The target is a lipid/polyisoprenoid-binding YceI-like domain-containing protein from unclassified Flavobacteriales, possibly just one domain of it.

Target sequence: MKALFISIIIILFGLHSQAQDVYRTQNGNMVVTTISADTVLKITTKELLVLLNYQNAKFEIKMDKSTFYTGNDSLDKKLKLMKYEIIEFNGKLDLEYINTNGHPPLDFQVEGILSTNDNIITGTGHLEHISNRGAYSCLLTLKFNIKKDDLGLNLEGLNLKNDIQIEIVQIVLNKAEDQ

Starting minibinder: QRRPALTPEQRQEMREEYRRFQRMMARARAAIKNGDPGAAAELRRLRRELLEKFDEYTQYPGAMAEFRKLTQ

In silico complex, binder last:
């Protein structure tokens, strides 16, 4: 009998339990602000999947293209047909870790890879920890400056400026609970 | 724990590896458009490898700043 294998298995289960310092939402808001034909255009979604791991500062966003709204009927019909065309951002905050028991408001930079063209993009943000009767959440704000083609929306007929701004303003992520 | 900062040679290797991944993934995306079988699975595999390399490099001091330079 190799007791070391049993000890290793117990350690791995312990590490699995620590992975529960994940804060998430399925209803995140995002606003893309750009210029089309000299007019400010806002492209929005209210259905971001956002995940932040406090233990290692890893950060994920998943965006379903069909949830994007432009206010232009023709473009919105095109987007609606793109159900399950997912844009993923996988990155990390420039924080070594984030204390789940509490922390002051934090400013950070985030870098990561956007799945449309696998380019690295960078952003800045602000994080606040919230504890209410033992339930933990966080309030997250993010800003990115990216190129129009990084979103991969393929919205021909929009004459967008190449540089666009993405804002995720004060979204609430809730701490995941064990079953 | 803290790792030593990447040397100039290691930073150059990191940038070259990233560009190599980008080229391979661009070819995989083109193959998907051409209907080549297995191209989508190859793209997913390459993306996974790139993300693993990204995670490894971000454990080194200053690596995030190097990645920021690549967003130019």
């Amino acid at each position: 009998m190799k007791a070391l294998f049993i000890s290793i298995i117990i350690i791995l289960f312990g590490l699995h339990s620590q992975a529960q310092d994940v804060y998430r939402t399925q209803n995140g808001n995002m606003v893309v602000t750009t210029i089309s034909a000299d007019t400010v255009l806002k492209i929005t979604t209210k259905e971001l999947l956002v995940l932040l791991n406090y233990q290692n500062a890893k950060f994920e966003i998943k965006m379903d293209k069909s949830t994007f709204y432009t206010g232009n009927d023709s473009l919105d019909k095109k987007l609606k047909l793109m159900k399950y065309e997912i844009i993923e951002f996988n990155g990390k905050l420039d924080l070594e870790y984030i204390n789940t028991n509490g922390h002051p408001p934090l400013d950070f930079q985030v870098e990561g890879i956007l799945s449309t063209n696998d380019n690295i993009i960078t952003g800045t943000g602000h994080l606040e920890h919230i504890s209410n009767r033992g339930a933990y959440s966080c309030l997250l704000t993010l800003k990115f400056n990216i190129k129009k083609d990084d979103l991969g929306l393929n919205l021909e007929g929009l004459n967008l400026k190449n540089d666009i701004q993405i804002e995720i303003v004060q979204i609430v992520l809730n701490k995941a609970e064990d079953q | 724990q803290r790792r030593p900062a990447l040397t100039p040679e290691q930073r150059q290797e990191m940038r070259e590896e990233y560009r190599r991944f980008q080229r391979m993934m661009a070819r995989a995306r083109a193959a998907i458009k051409n209907g080549d079988p297995g191209a989508a699975a190859e793209l997913r595999r390459l993306r996974r490898e790139l993300l693993e390399k990204f995670d490894e490099y971000t454990q080194y001091p200053g690596a995030m700043a190097e990645f920021r330079k690549l967003t130019q």

Every structure and binding effect described here is predicted by computer rather than measured.

In round 1, if we make M25→H, R29→N and L70→I in the starting binder, do we lose affinity?

Prediction: yes, affinity falls. In the template, our best design so far, M25 and R29 on helix 1 engage the target's D118, through packing and a salt bridge respectively. R29 also rests against target N117, and L70 on helix 3 against target I120. Asparagine cannot supply arginine's charge, a plausible cost, but the variant has no reliable pose to show us.

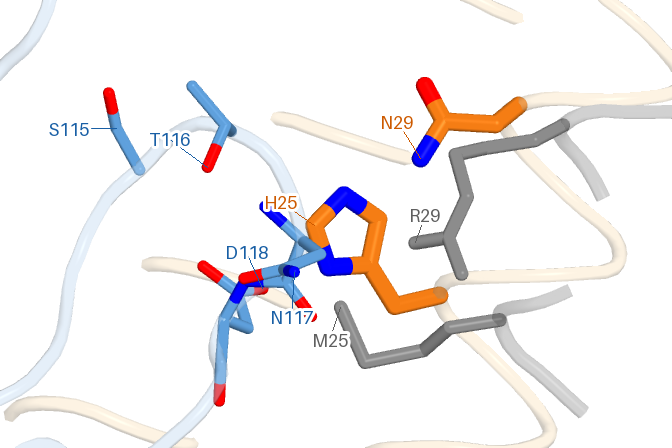
M25→H and R29→N beside target S115 to D118, with old side chains gray, new ones orange and target residues blue. The close-ups each come from a single predicted structure, whose polar contacts are dashed; only those that persist from model to model count as bonds in the text.

Evaluate M25→F, R29→L and R47→K for round 2: better binder, worse binder, or equivalent?

Prediction: a much worse binder, with no dependable pose. The template's R47, on helix 2, forms another salt bridge to target D118 and hydrogen-bonds to the backbone of target S115. All three swaps therefore disturb the aspartate's partners, probably leaving its charge poorly matched.

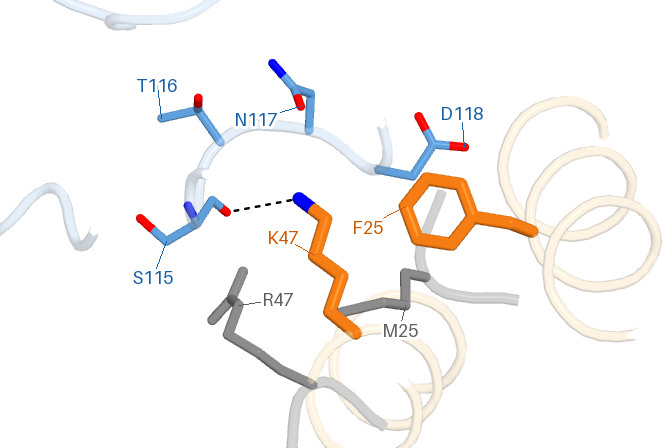
R47→K and M25→F near target S115, T116, N117 and D118.

Would round 3's variant, with Y18→W, L51→E and L70→G, bind more weakly than the template, or more strongly?

Prediction: far more weakly, most likely, and its placement is uncertain. Y18 on helix 1 hydrogen-bonds to the target backbone at D118 and I120, while L51 on helix 2 lies against target N90 and I113. Tryptophan lacks the hydroxyl, glutamate brings charge to a partly greasy contact, and glycine has no side chain to offer I120. Any of these could hurt.

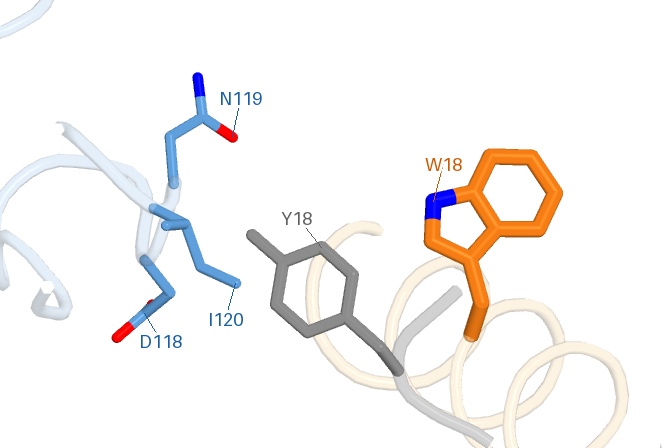
Y18→W near target D118, N119 and I120, with the variant laid onto the template's pose.

Can you tell me whether R29→A alone, in round 4, improves affinity?

Prediction: no, affinity drops steeply, and no convincing pose remains. This time we can blame one position. Alanine can neither reach across to target N117 nor pair with D118, which suggests that arginine's length and charge help anchor the binder.

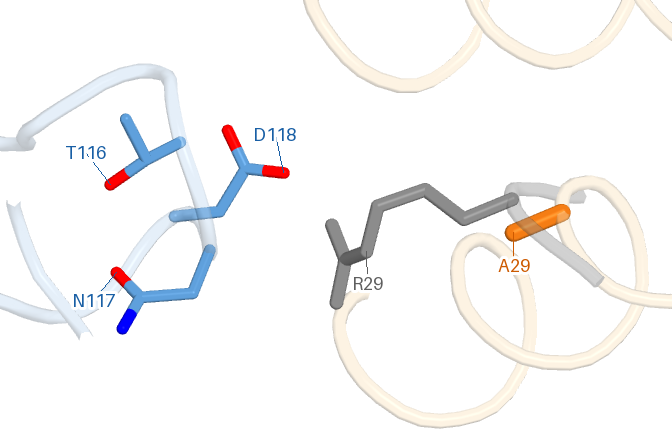
R29→A beside target T116, N117 and D118.

If we make T58→Y, M64→D and T71→W in round 5, do we lose affinity?

Prediction: yes, a great deal. The binder's T58 on helix 2 only grazes target K92. On helix 3, M64 leans on target E111, and T71 on I120 and I121. Aspartate might repel E111, and the large rings might not fit, but without a trustworthy pose these remain guesses.

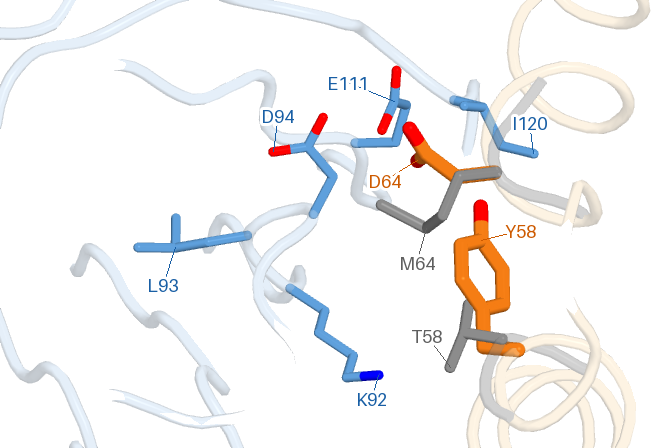
M64→D and T58→Y near target K92, L93, D94, E111 and I120, overlaid on the template's pose.

Round 6 brings R47→K by itself: better binder, worse binder, or equivalent?

Prediction: a worse binder, with an uncertain pose. Lysine keeps the positive charge, so charge alone seems insufficient. Arginine's broad guanidinium group may be what lets one side chain serve both the target's S115 backbone and its D118.

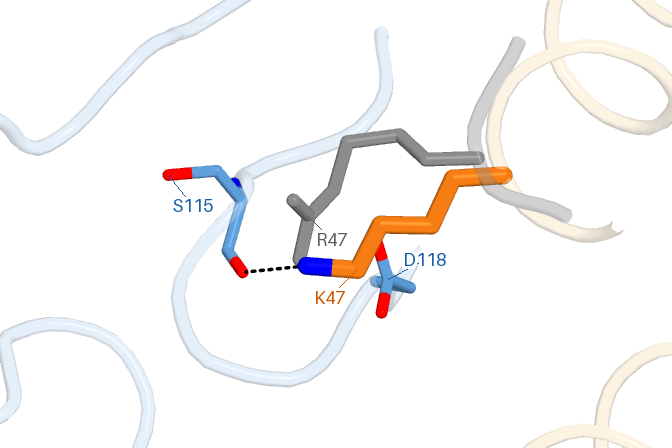
R47→K with target S115 and D118.

Would Y18→L, Q22→L and L51→V make round 7's variant weaker than the template, or stronger?

Prediction: much weaker, most likely, with no settled pose. Leucine cannot reproduce Y18's hydrogen bonds, and valine may fall short of target N90 and I113. Q22 on helix 1 merely brushes target D118 and N119, so it has less to lose, though we cannot separate the effects.

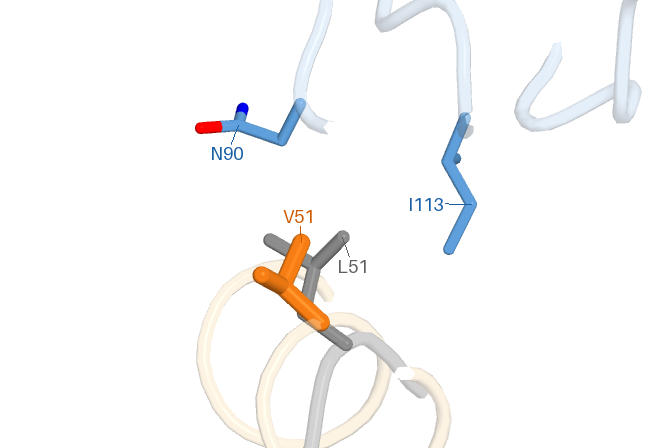
L51→V facing target N90 and I113.

For round 8, does F67→V improve affinity?

Prediction: no, affinity drops, and the pose becomes doubtful. F67 on helix 3 sits against target I120. Valine is hydrophobic too, but smaller and less suited to a helix, so this spot seems to need more than greasiness.

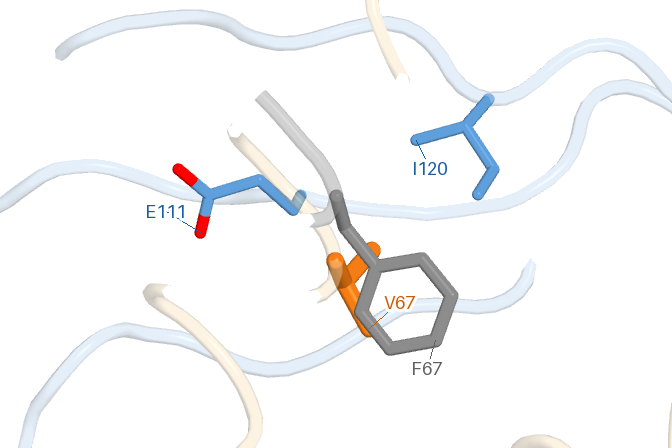
F67→V near target E111 and I120.

If we make R29→E, T58→S and T71→D in round 9, do we lose affinity?

Prediction: yes, affinity falls sharply, and the binder cannot be placed with confidence. Glutamate turns an attraction to target D118 into a likely repulsion, and aspartate puts a charge where T71 meets two target isoleucines. What serine does to the faint contact with target K92 is hidden in this company.

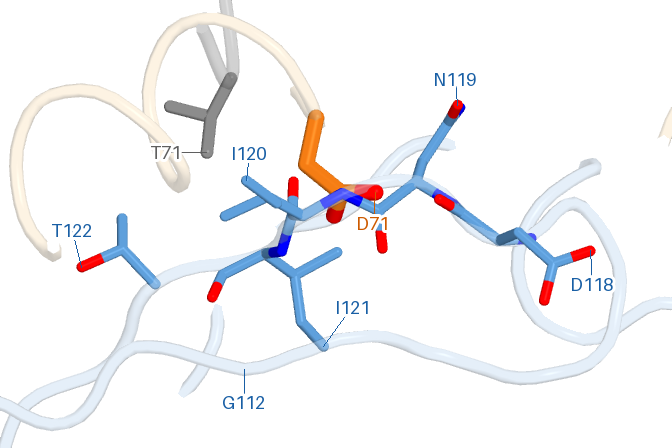
T71→D near target G112 and D118 to T122, with the variant laid onto the template's pose.

Evaluate round 10's R47→A: better, worse, or equivalent?

Prediction: a far worse binder, lacking a reliable pose. Alanine can make neither the salt bridge to target D118 nor the side-chain hydrogen bond to S115. The loss exceeds lysine's, suggesting that a long, positive side chain retains part of arginine's value.

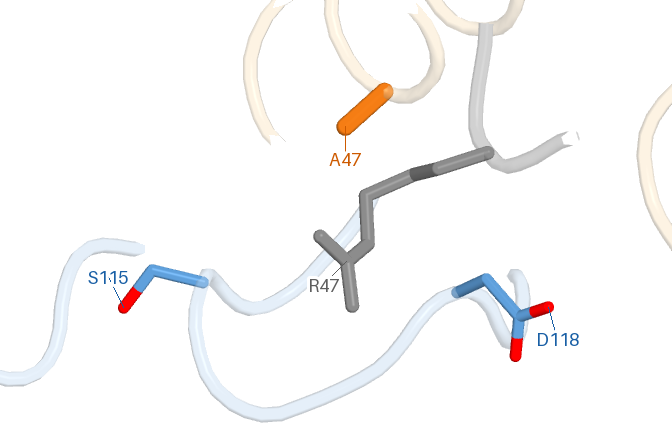
R47→A with target S115 and D118.

Would round 11's combination of R47→K, T58→V and F67→H bind more weakly or more strongly?

Prediction: far more weakly, most likely, again without a clear pose. Lysine alone costs less, so the other swaps appear to add harm. Histidine is a more polar partner than phenylalanine for target I120, although valine near target K92 could also contribute.

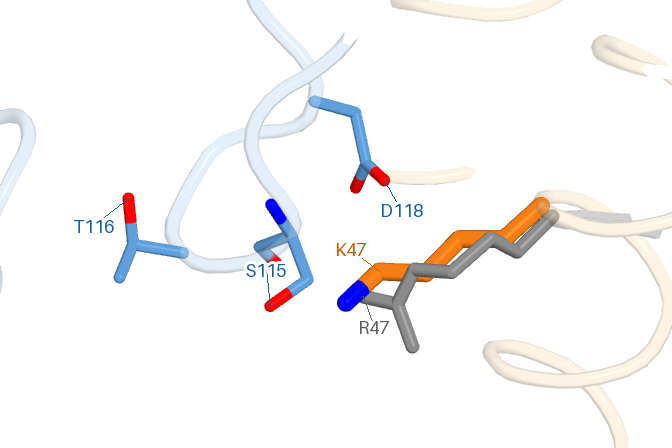
R47→K near target S115, T116 and D118, overlaid on the template's pose.

Can you tell me whether R19→S, M64→N and T71→A improve affinity in round 12?

Prediction: yes, affinity improves greatly. Where M64 only rested against target E111, N64 hydrogen-bonds to it and to the backbone of target K92, and also touches D94. A neutral amide can donate to an acid, which the aspartate of round 5 normally cannot. A71 keeps the contacts with target I120 and I121 and adds T122, perhaps because a smaller residue lets helix 3 settle closer.

Along that helix, F67 now reaches target E111 and R68 gains a salt bridge to target D94. Position 19, on helix 1, has no steady target contact before or after. No single swap can claim the gain, and all three enter the new template.

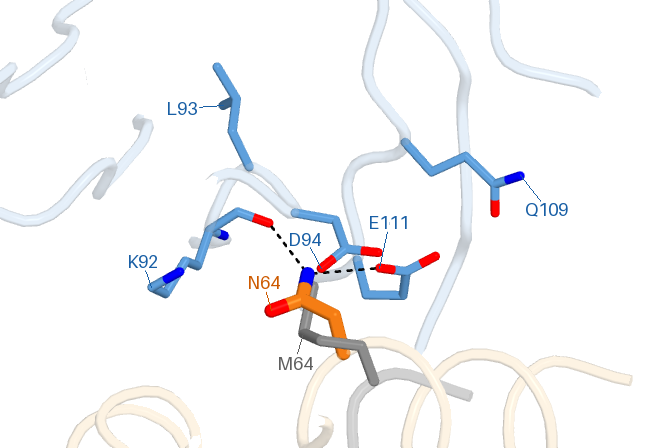
M64→N among target K92, L93, D94, Q109 and E111.

If we now make L51→F, N64→G and A71→F in round 13, do we lose affinity?

Prediction: yes, heavily, and no credible pose emerges. Glycine gives up N64's side-chain hydrogen bonds and tends to loosen a helix. The phenylalanines may crowd the places where L51 meets target N90 and I113 and where A71 meets I120 to T122.

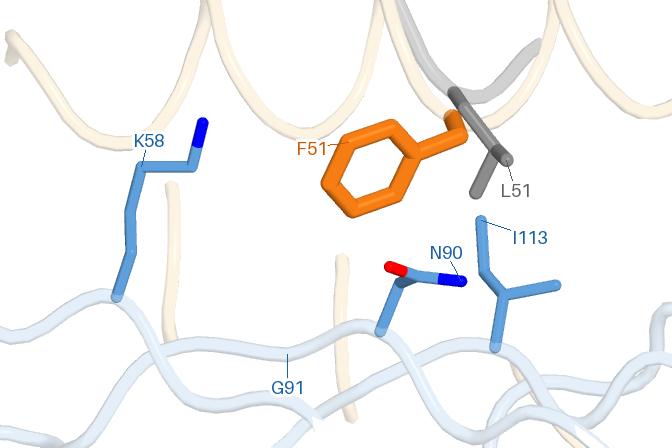
L51→F near target K58, N90, G91 and I113, with the variant laid onto the template's pose.

Evaluate Q1→N, R47→K and L51→H for round 14: better binder, worse binder, or equivalent?

Prediction: a much worse binder, in a different pose. Position 47 leaves target S115 and D118 to form a salt bridge with D94. Position 51 trades target N90 and I113 for L95, Y97 and L106, hydrogen-bonding to the Y97 backbone. Position 1, in the opening loop, has no lasting contact either way. The new contacts apparently cannot replace the old ones.

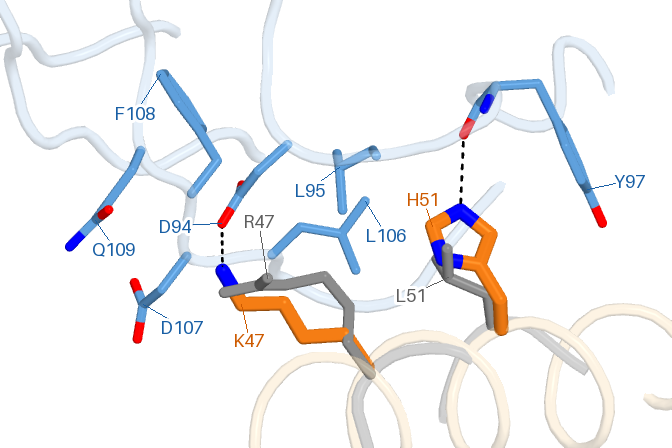
R47→K and L51→H near target D94, L95, Y97 and L106 to Q109, with the template laid onto the variant's pose.

Would the E66→A variant of round 15 bind more weakly than the template, or more strongly?

Prediction: much more weakly, most likely. Neither residue at this helix 3 position touches the target steadily, yet the pose shifts. The binder's R29 and R47 lose hydrogen bonds to the target backbone at N117 and S115 respectively, and its T58 loses its packing on target K92. The contacts do not explain why; E66 may support the binder's own fold.

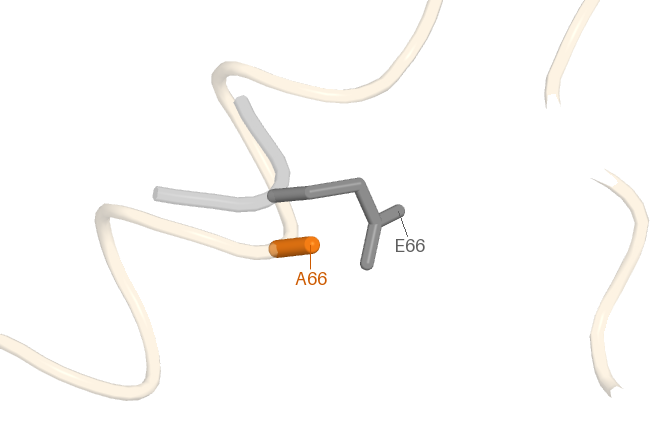
E66→A, with no target residue close enough to be drawn.

In round 16, does R47→N improve affinity?

Prediction: no, affinity drops. The binder adopts another pose, with N47 against target L95 and hydrogen-bonded to the backbone of D107. Like lysine and alanine, asparagine seems unable to take over arginine's hold on target S115 and D118.

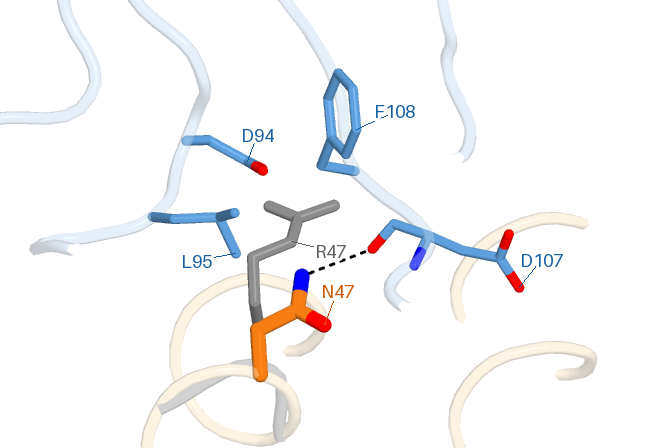
R47→N near target D94, L95, D107 and F108, with the template laid onto the variant's pose.

If we make T58→S alone in round 17, do we lose affinity?

Prediction: no, we gain it, and the swap joins the template. Serine lies against target K92 just as threonine does, so this contact does not explain the gain. An unbranched side chain may sit more easily in helix 2. The same swap appears in round 9, on the earlier template, where its companions probably cause the loss.

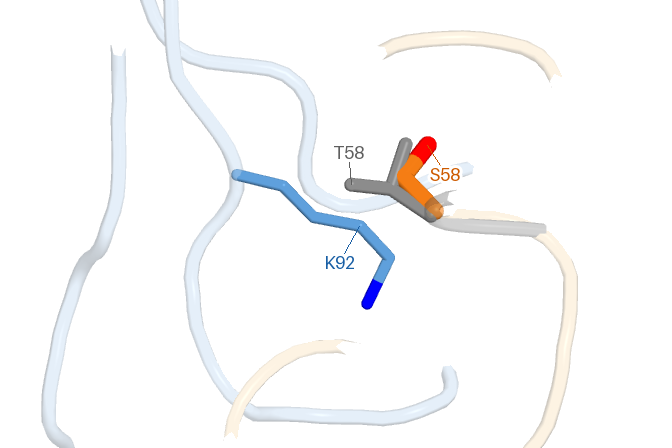
T58→S beside target K92.

The best design overall thus carries R19→S, T58→S, M64→N and T71→A. It is predicted to bind far better than the start, with a confidently modelled interface.

Final sequence: QRRPALTPEQRQEMREEYSRFQRMMARARAAIKNGDPGAAAELRRLRRELLEKFDEYSQYPGANAEFRKLAQ

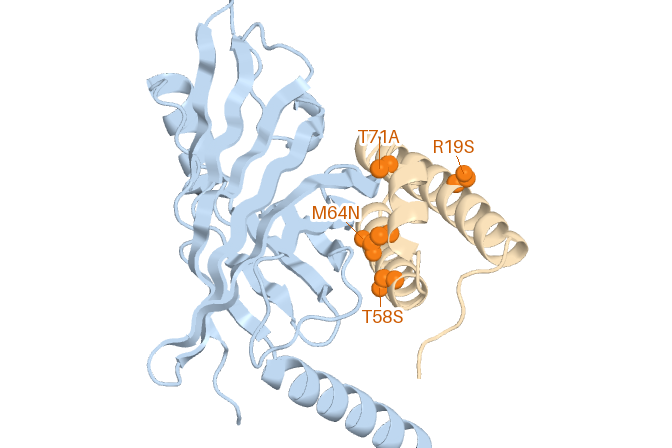
The whole final complex, with the target pale blue, the binder pale orange and side chains that differ from the start as orange spheres.

So what does this target want? The predictions favor arginines at binder positions 29 and 47, both pairing with target D118. Along the target's strands, they favor retaining hydrophobic cover: L50, L51 and F54 over I113, and Y18, F67 and L70 over I120, with Y18 also bonding to the backbone. Of these, only F67 is tested alone, and L50 and F54 are never varied.

At the target's acidic D94 and E111, the favored binder offers a neutral amide at 64 and keeps arginine at 68. It has small residues at its own positions 58 and 71, although the support for N64 and A71 comes from a combined swap.

The predictions argue against replacing either arginine facing D118, shrinking F67, or trimming E66 just because it makes no contact. More tentatively, they disfavor acids at binder positions 51, 64 and 71 and bulky rings at 51, 58 and 71.